Designing a Minibinder Against an HPt Domain

A histidine sits on the helical face of the target, an HPt domain-containing protein from Eubacteriales. Domains of this family typically use a histidine to relay phosphoryl groups between signalling proteins.

Target sequence: MTLQELYYEIGGDYEQAMRVLRMEKLVDKHIRKMRTNLVVEELIDAGDRIEPSKIFETAHAMKGVCANLGLVGLAGMASELAEEFRPGNRRRLSDEEVKTRIAKIDEAYKRTSDRIRRYEEG

Starting minibinder, 86 residues: SLEEAHRRLLERLVDLFYQFGSRNLPDEDQNRLWFVYGVLYQAGPRALADFVLEKVGRLEEAAARGDVEEFRRVLRELFEEVAEEF

Modelled complex:
Amino acid sequence: MTLQELYYEIGGDYEQAMRVLRMEKLVDKHIRKMRTNLVVEELIDAGDRIEPSKIFETAHAMKGVCANLGLVGLAGMASELAEEFRPGNRRRLSDEEVKTRIAKIDEAYKRTSDRIRRYEEG
Amino acid sequence: SLEEAHRRLLERLVDLFYQFGSRNLPDEDQNRLWFVYGVLYQAGPRALADFVLEKVGRLEEAAARGDVEEFRRVLRELFEEVAEEF
């Protein structure tokens, strides 16, 4: 499986990743690192506990990593939480709605991570 | 400890966002700042490389002067080096 085929499978924007990182070698390196991304794990933990400043920081970090890698779906989900918890913004989601959003991020991230794992193996 | 120094480095990047980046950077450069944060978070104490500390210091100096163009230039350099080295 090629890197472009991986991007097609995960619904990612290969051209965006290449525009930002400029080298396929760097896109490949950083997409592989997404399998065990500590920032995503921290966002999920912060969301389960409803820790607003931690959610903001980790959601923003997730958005930045995913956007630069062309993982537009994950970036969008992270961006919504980052805006919800931006200091100064009024909170609009209940705790239960936040946890639902976190669960969707967790599911989407695990699907993406599994496809990256298979790409690395084959 | 190295763990404390690593945490302080990450806090400096968050402070740069709150103090400067959120109001002065277009979305694409905000994403670069947060990409740097995320990669350096994952790296642990290896993030304390000389080039990282030097460039973060220069970002802080540019922010203190309100120099958006210099901040963006140094940030893009830091982003490229972090993407390459980590």

All structures and outcomes here are computed predictions rather than measurements, and real binding may differ. Each step makes substitutions in the binder and is compared with the parent sequence, the best design up to that point.

1. Q: Binder Phe17, in helix 1, rests on target Phe56 and His60, while Asp27, in helix 2, pairs with target Lys63. Is binding preserved in the Phe17Tyr, Asp27Glu variant? A: Preserved and improved, as predicted, so this becomes the parent sequence. Tyr17 keeps the packing and adds a hydrogen bond to target Arg86, and Glu27 keeps the salt bridge. The new hydroxyl may help, but neither substitution is tested alone.

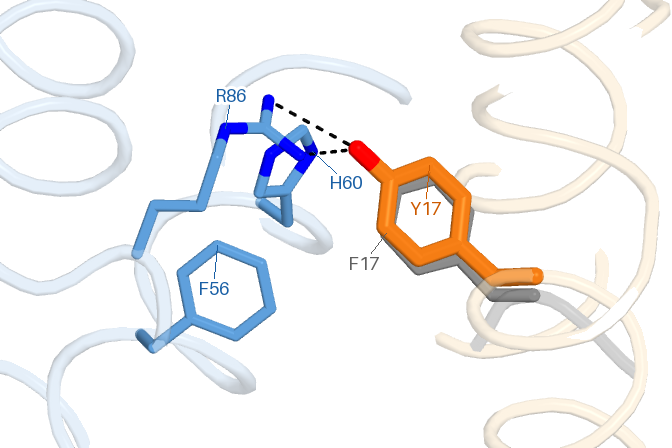
Phe17Tyr with target Phe56, His60 and Arg86, showing the old side chain in gray, the new one in orange and target residues in blue. Throughout, dashed lines are the polar contacts of just the one model drawn; the text follows the consensus of the predictions, so the two can differ.

2. Q: Binder Tyr37, in helix 2, lies against target Ala61, and Glu84, in helix 4, has a backbone hydrogen bond to target Lys29. Is binding gained or reduced with Tyr37Arg and Glu84Ile? A: Reduced in the prediction, so both are dropped. Arg37 forms a salt bridge with target Glu42, while Ile84 keeps the backbone bond and meets target Leu26. Lost aromatic packing or lost negative charge may outweigh these additions.

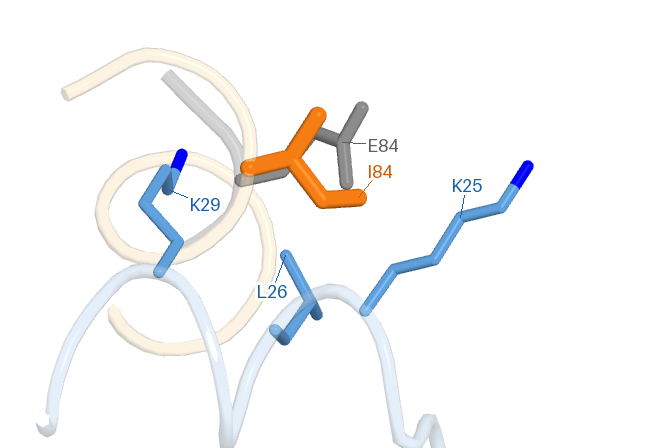
Glu84Ile with target Lys25, Leu26 and Lys29.

3. Q: Binder Phe35, in helix 2, contacts target His30, Val65 and Asn68. Does Phe35Gln leave binding increased, decreased or unchanged? A: Predicted binding is greatly decreased, and the parent sequence stands. Gln35 hydrogen-bonds to Asn68 and still touches Val65, but loses His30. A polar amide is probably costly to bury beside the valine.

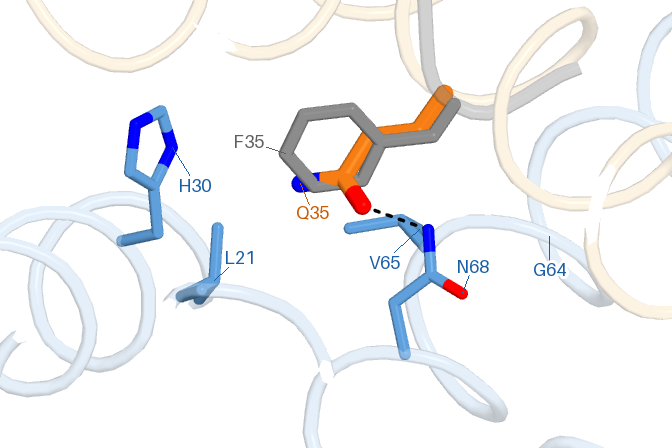
Phe35Gln with target Leu21, His30, Gly64, Val65 and Asn68.

4. Q: Binder Gly38, in helix 2, grazes target Val39, Ala61 and Val65, while Phe79, in helix 4, covers target Val20, Leu21 and Asn68. Is binding preserved with Gly38Ser and Phe79Leu? A: Yes, essentially preserved in the model, though neither is kept. Ser38 makes only slight contact, and Leu79 retains just Val20. Both effects may be small, or they may cancel.

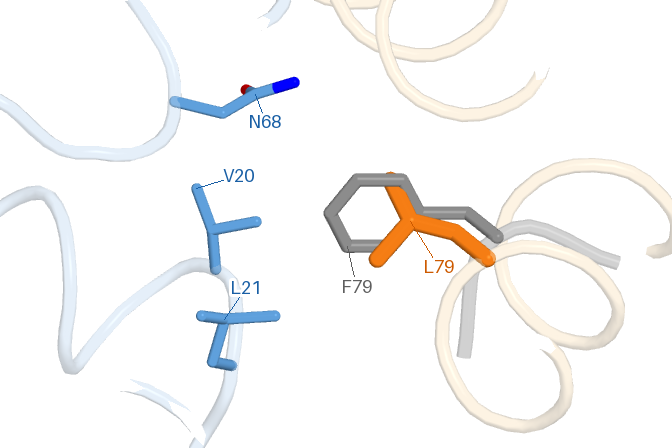
Phe79Leu with target Val20, Leu21 and Asn68.

5. Q: Binder Glu11, in helix 1, has no consistent partner on the target. Is binding gained or reduced with Glu11Arg? A: A gain is predicted, and the substitution joins the parent sequence. Arg11 forms a salt bridge with target Glu57, and binder Tyr17 gains a hydrogen bond to target His60. Reversing the charge likely turns repulsion into attraction.

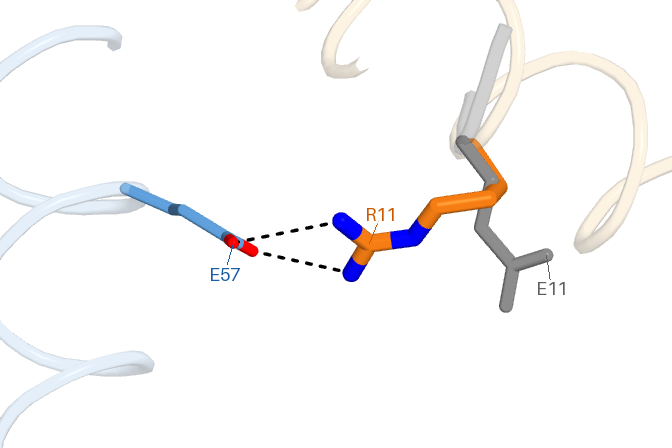
Glu11Arg with target Glu57.

6. Q: Binder Tyr18, in helix 1, touches target Phe56 and Pro87 and hydrogen-bonds to Glu57, while binder Phe79 meets target Val20, Leu21 and Asn68. Do Tyr18Lys and Phe79Val leave binding increased, decreased or unchanged? A: Predicted binding is about unchanged, and neither is kept. Both new side chains make only glancing contact. Packing gained by binder Asn31 on target Ala67 and binder Phe35 on target Leu21 may compensate.

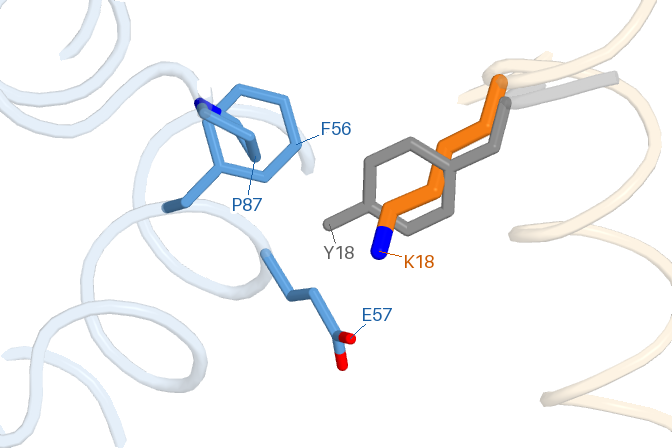
Tyr18Lys with target Phe56, Glu57 and Pro87.

7. Q: Binder Arg11 pairs with target Glu57, and Trp34, in helix 2, spans target Glu57, His60 and Ala61, hydrogen-bonding to the histidine. Is binding preserved with Arg11Tyr and Trp34His? A: No, predicted binding is sharply reduced, and both are dropped. Tyr11 touches and hydrogen-bonds to Glu57 but offers no charge, while His34 trades the tryptophan's contacts for target Lys63. Losing the large ring, the salt bridge or both could be responsible.

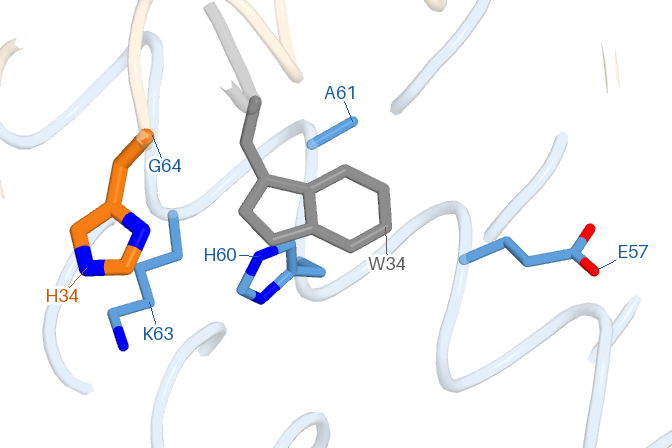
Trp34His with target Glu57, His60, Ala61, Lys63 and Gly64.

8. Q: Binder Gly38 only brushes target Val39 and Val65. Is binding gained or reduced with Gly38Ala? A: Gained in the model, giving a new parent sequence. Ala38 settles against target Val39. Its methyl group probably fills a small nonpolar gap, and alanine also favors a helix more than glycine or serine does.

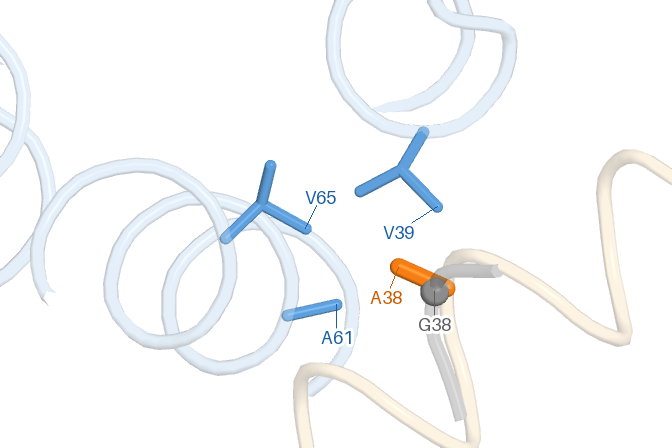
Gly38Ala with target Val39, Ala61 and Val65.

9. Q: Phe86, in the binder's terminal loop, has a backbone hydrogen bond to target Lys33. Does Phe86Trp leave binding increased, decreased or unchanged? A: Essentially unchanged in the prediction, so Phe86 stays. Trp86 makes the same bond, which presumably depends little on ring size.

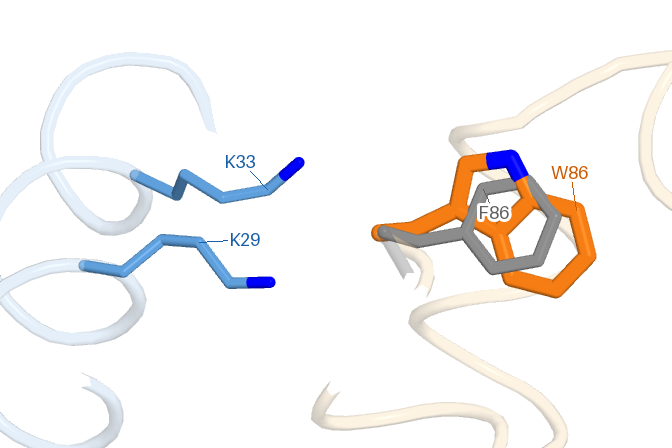
Phe86Trp with target Lys29 and Lys33.

10. Q: Binder Phe79 sits against target Val20, Leu21 and Asn68. Is binding preserved in the Phe79His variant? A: Yes, it is expected to be essentially preserved, and the parent sequence stands. His79 exchanges that packing for a hydrogen bond to Asn68. Together with the leucine and valine variants, this suggests a tolerant position.

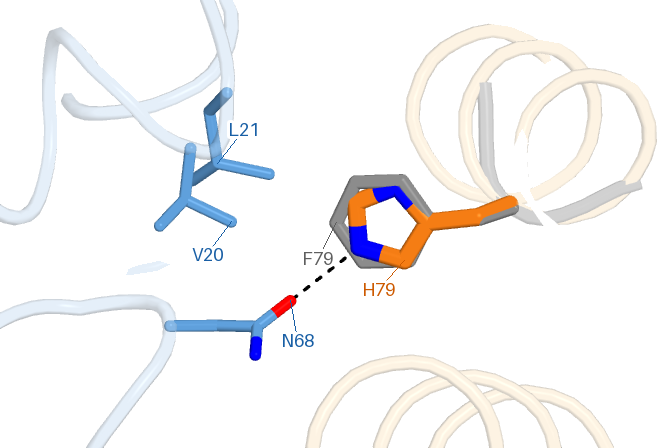
Phe79His with target Val20, Leu21 and Asn68.

11. Q: Binder Glu27 forms a salt bridge with target Lys63. Is binding gained or reduced with Glu27Met? A: Neither; modelled binding is about the same, and Glu27 stays. Met27 hardly reaches the lysine. The salt bridge seems to add little, perhaps because water competes for both charges.

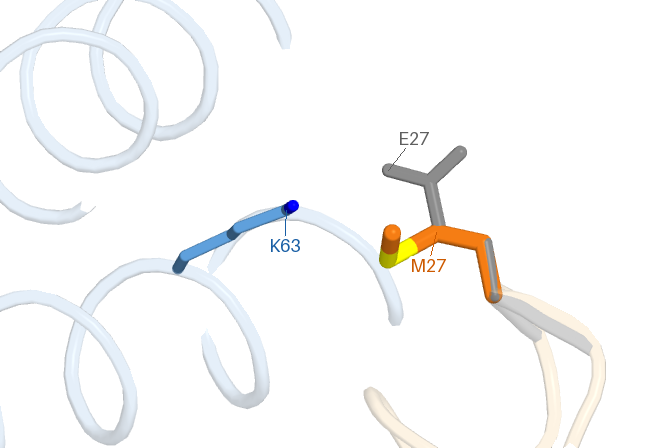
Glu27Met with target Lys63.

12. Q: Binder Tyr18 contacts target Phe56, Glu57 and Pro87. Does Tyr18Ile leave binding increased, decreased or unchanged? A: Computed binding is roughly unchanged, so Tyr18 stays. Ile18 retains only the packing against Phe56, suggesting that the tyrosine's hydrogen bond and proline contact are dispensable.

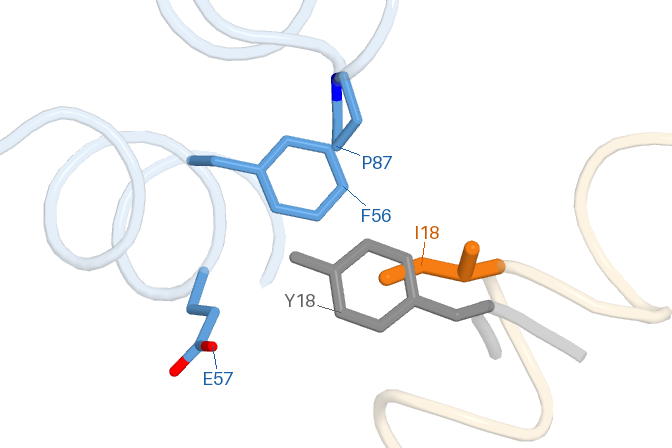
Tyr18Ile with target Phe56, Glu57 and Pro87.

13. Q: Binder Tyr17 engages target Phe56, His60 and Arg86, while binder Phe35 lies on target His30, Val65 and Asn68. Is binding preserved with Tyr17Lys and Phe35Ser? A: No, a large reduction is predicted, and both are dropped. Lys17 merely skims His60, and Ser35 offers only a hydrogen bond to Asn68. The cause could be the lost tyrosine contacts, another polar group at position 35, or both.

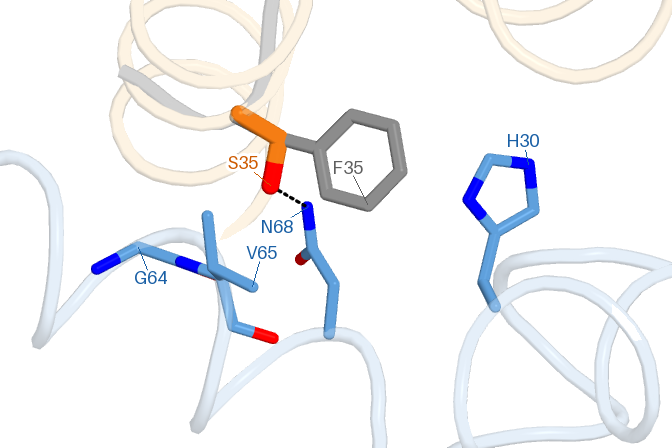
Phe35Ser with target His30, Gly64, Val65 and Asn68.

14. Q: Binder Asp15, in helix 1, makes no lasting contact with the target. Is binding gained or reduced with Asp15Glu? A: Neither; the prediction is about the same, and Asp15 stays. Glu15 also finds no partner, so lengthening the acid probably matters little.

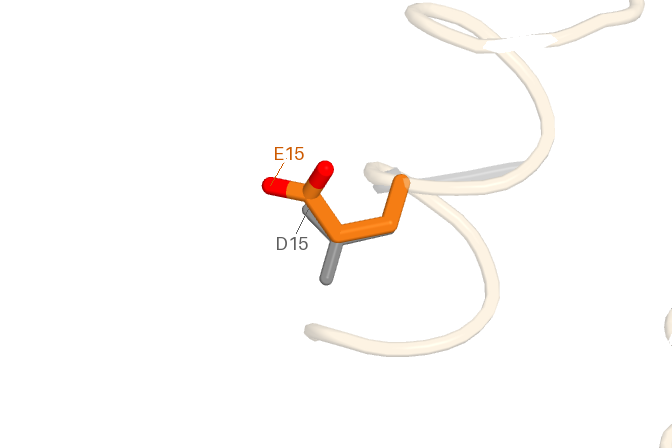
Asp15Glu, with no target residue near enough to draw.

15. Q: Binder Phe35 rests on target His30, Val65 and Asn68. Does Phe35Gly leave binding increased, decreased or unchanged? A: About unchanged in the model, so Phe35 stays. Gly35 scarcely reaches Val65 and Asn68, and the contacts do not explain why losing the ring costs so little. The result suggests that glutamine suffers more from what it introduces than from what it removes.

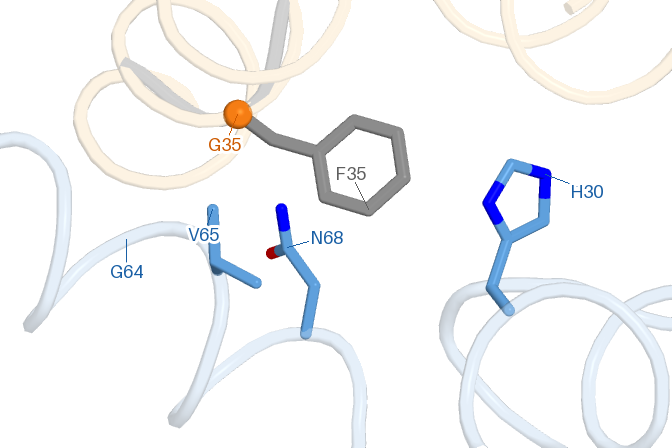
Phe35Gly with target His30, Gly64, Val65 and Asn68.

16. Q: Binder Glu84 makes a backbone hydrogen bond to target Lys29. Is binding preserved in the Glu84Asn variant? A: Yes, predicted binding is essentially preserved, and Glu84 stays. Asn84 keeps the bond and touches target Leu26. The charge appears unnecessary, which points tentatively to Tyr37Arg as the liability in step 2.

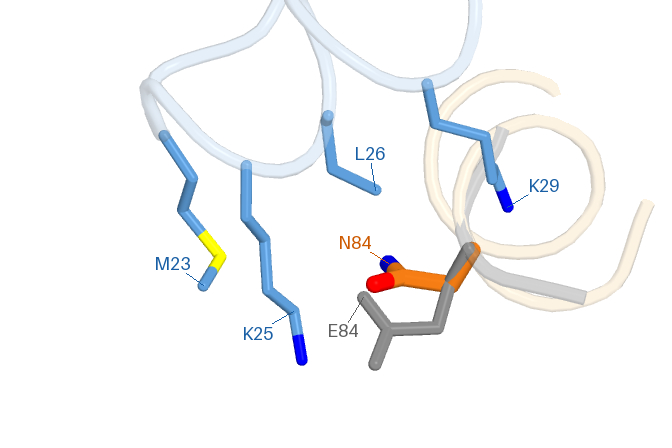
Glu84Asn with target Met23, Lys25, Leu26 and Lys29.

The best design carries Glu11Arg, Phe17Tyr, Asp27Glu and Gly38Ala. It is predicted to bind far better than the start, with a confidently modelled interface.

Final sequence: SLEEAHRRLLRRLVDLYYQFGSRNLPEEDQNRLWFVYAVLYQAGPRALADFVLEKVGRLEEAAARGDVEEFRRVLRELFEEVAEEF

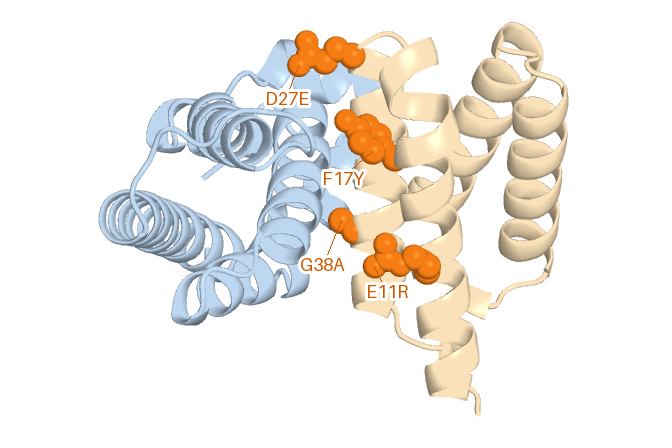
The whole final complex, with the target in pale blue, the binder in pale orange and side chains that differ from the start as orange spheres.

The predictions favor a binder that surrounds target His60 with aromatic side chains able to hydrogen-bond, here Tyr17 and Trp34. They also favor a positive charge at binder position 11, facing target Glu57, and a small nonpolar side chain at 38, facing target Val39. Along helix 2, Tyr37 covers target Ala61, while binder Tyr41 and Gln42, neither of them varied, meet the region around target Leu38.

Binder positions 15, 18, 27, 79, 84 and 86 each accept a substitution with little predicted effect. The clearest thing to avoid is glutamine at 35, and possibly other polar groups there, although phenylalanine and glycine both serve. Replacing binder Tyr17, Trp34 or Tyr37 with the basic or polar residues tried also looks risky, though that evidence comes only from paired substitutions.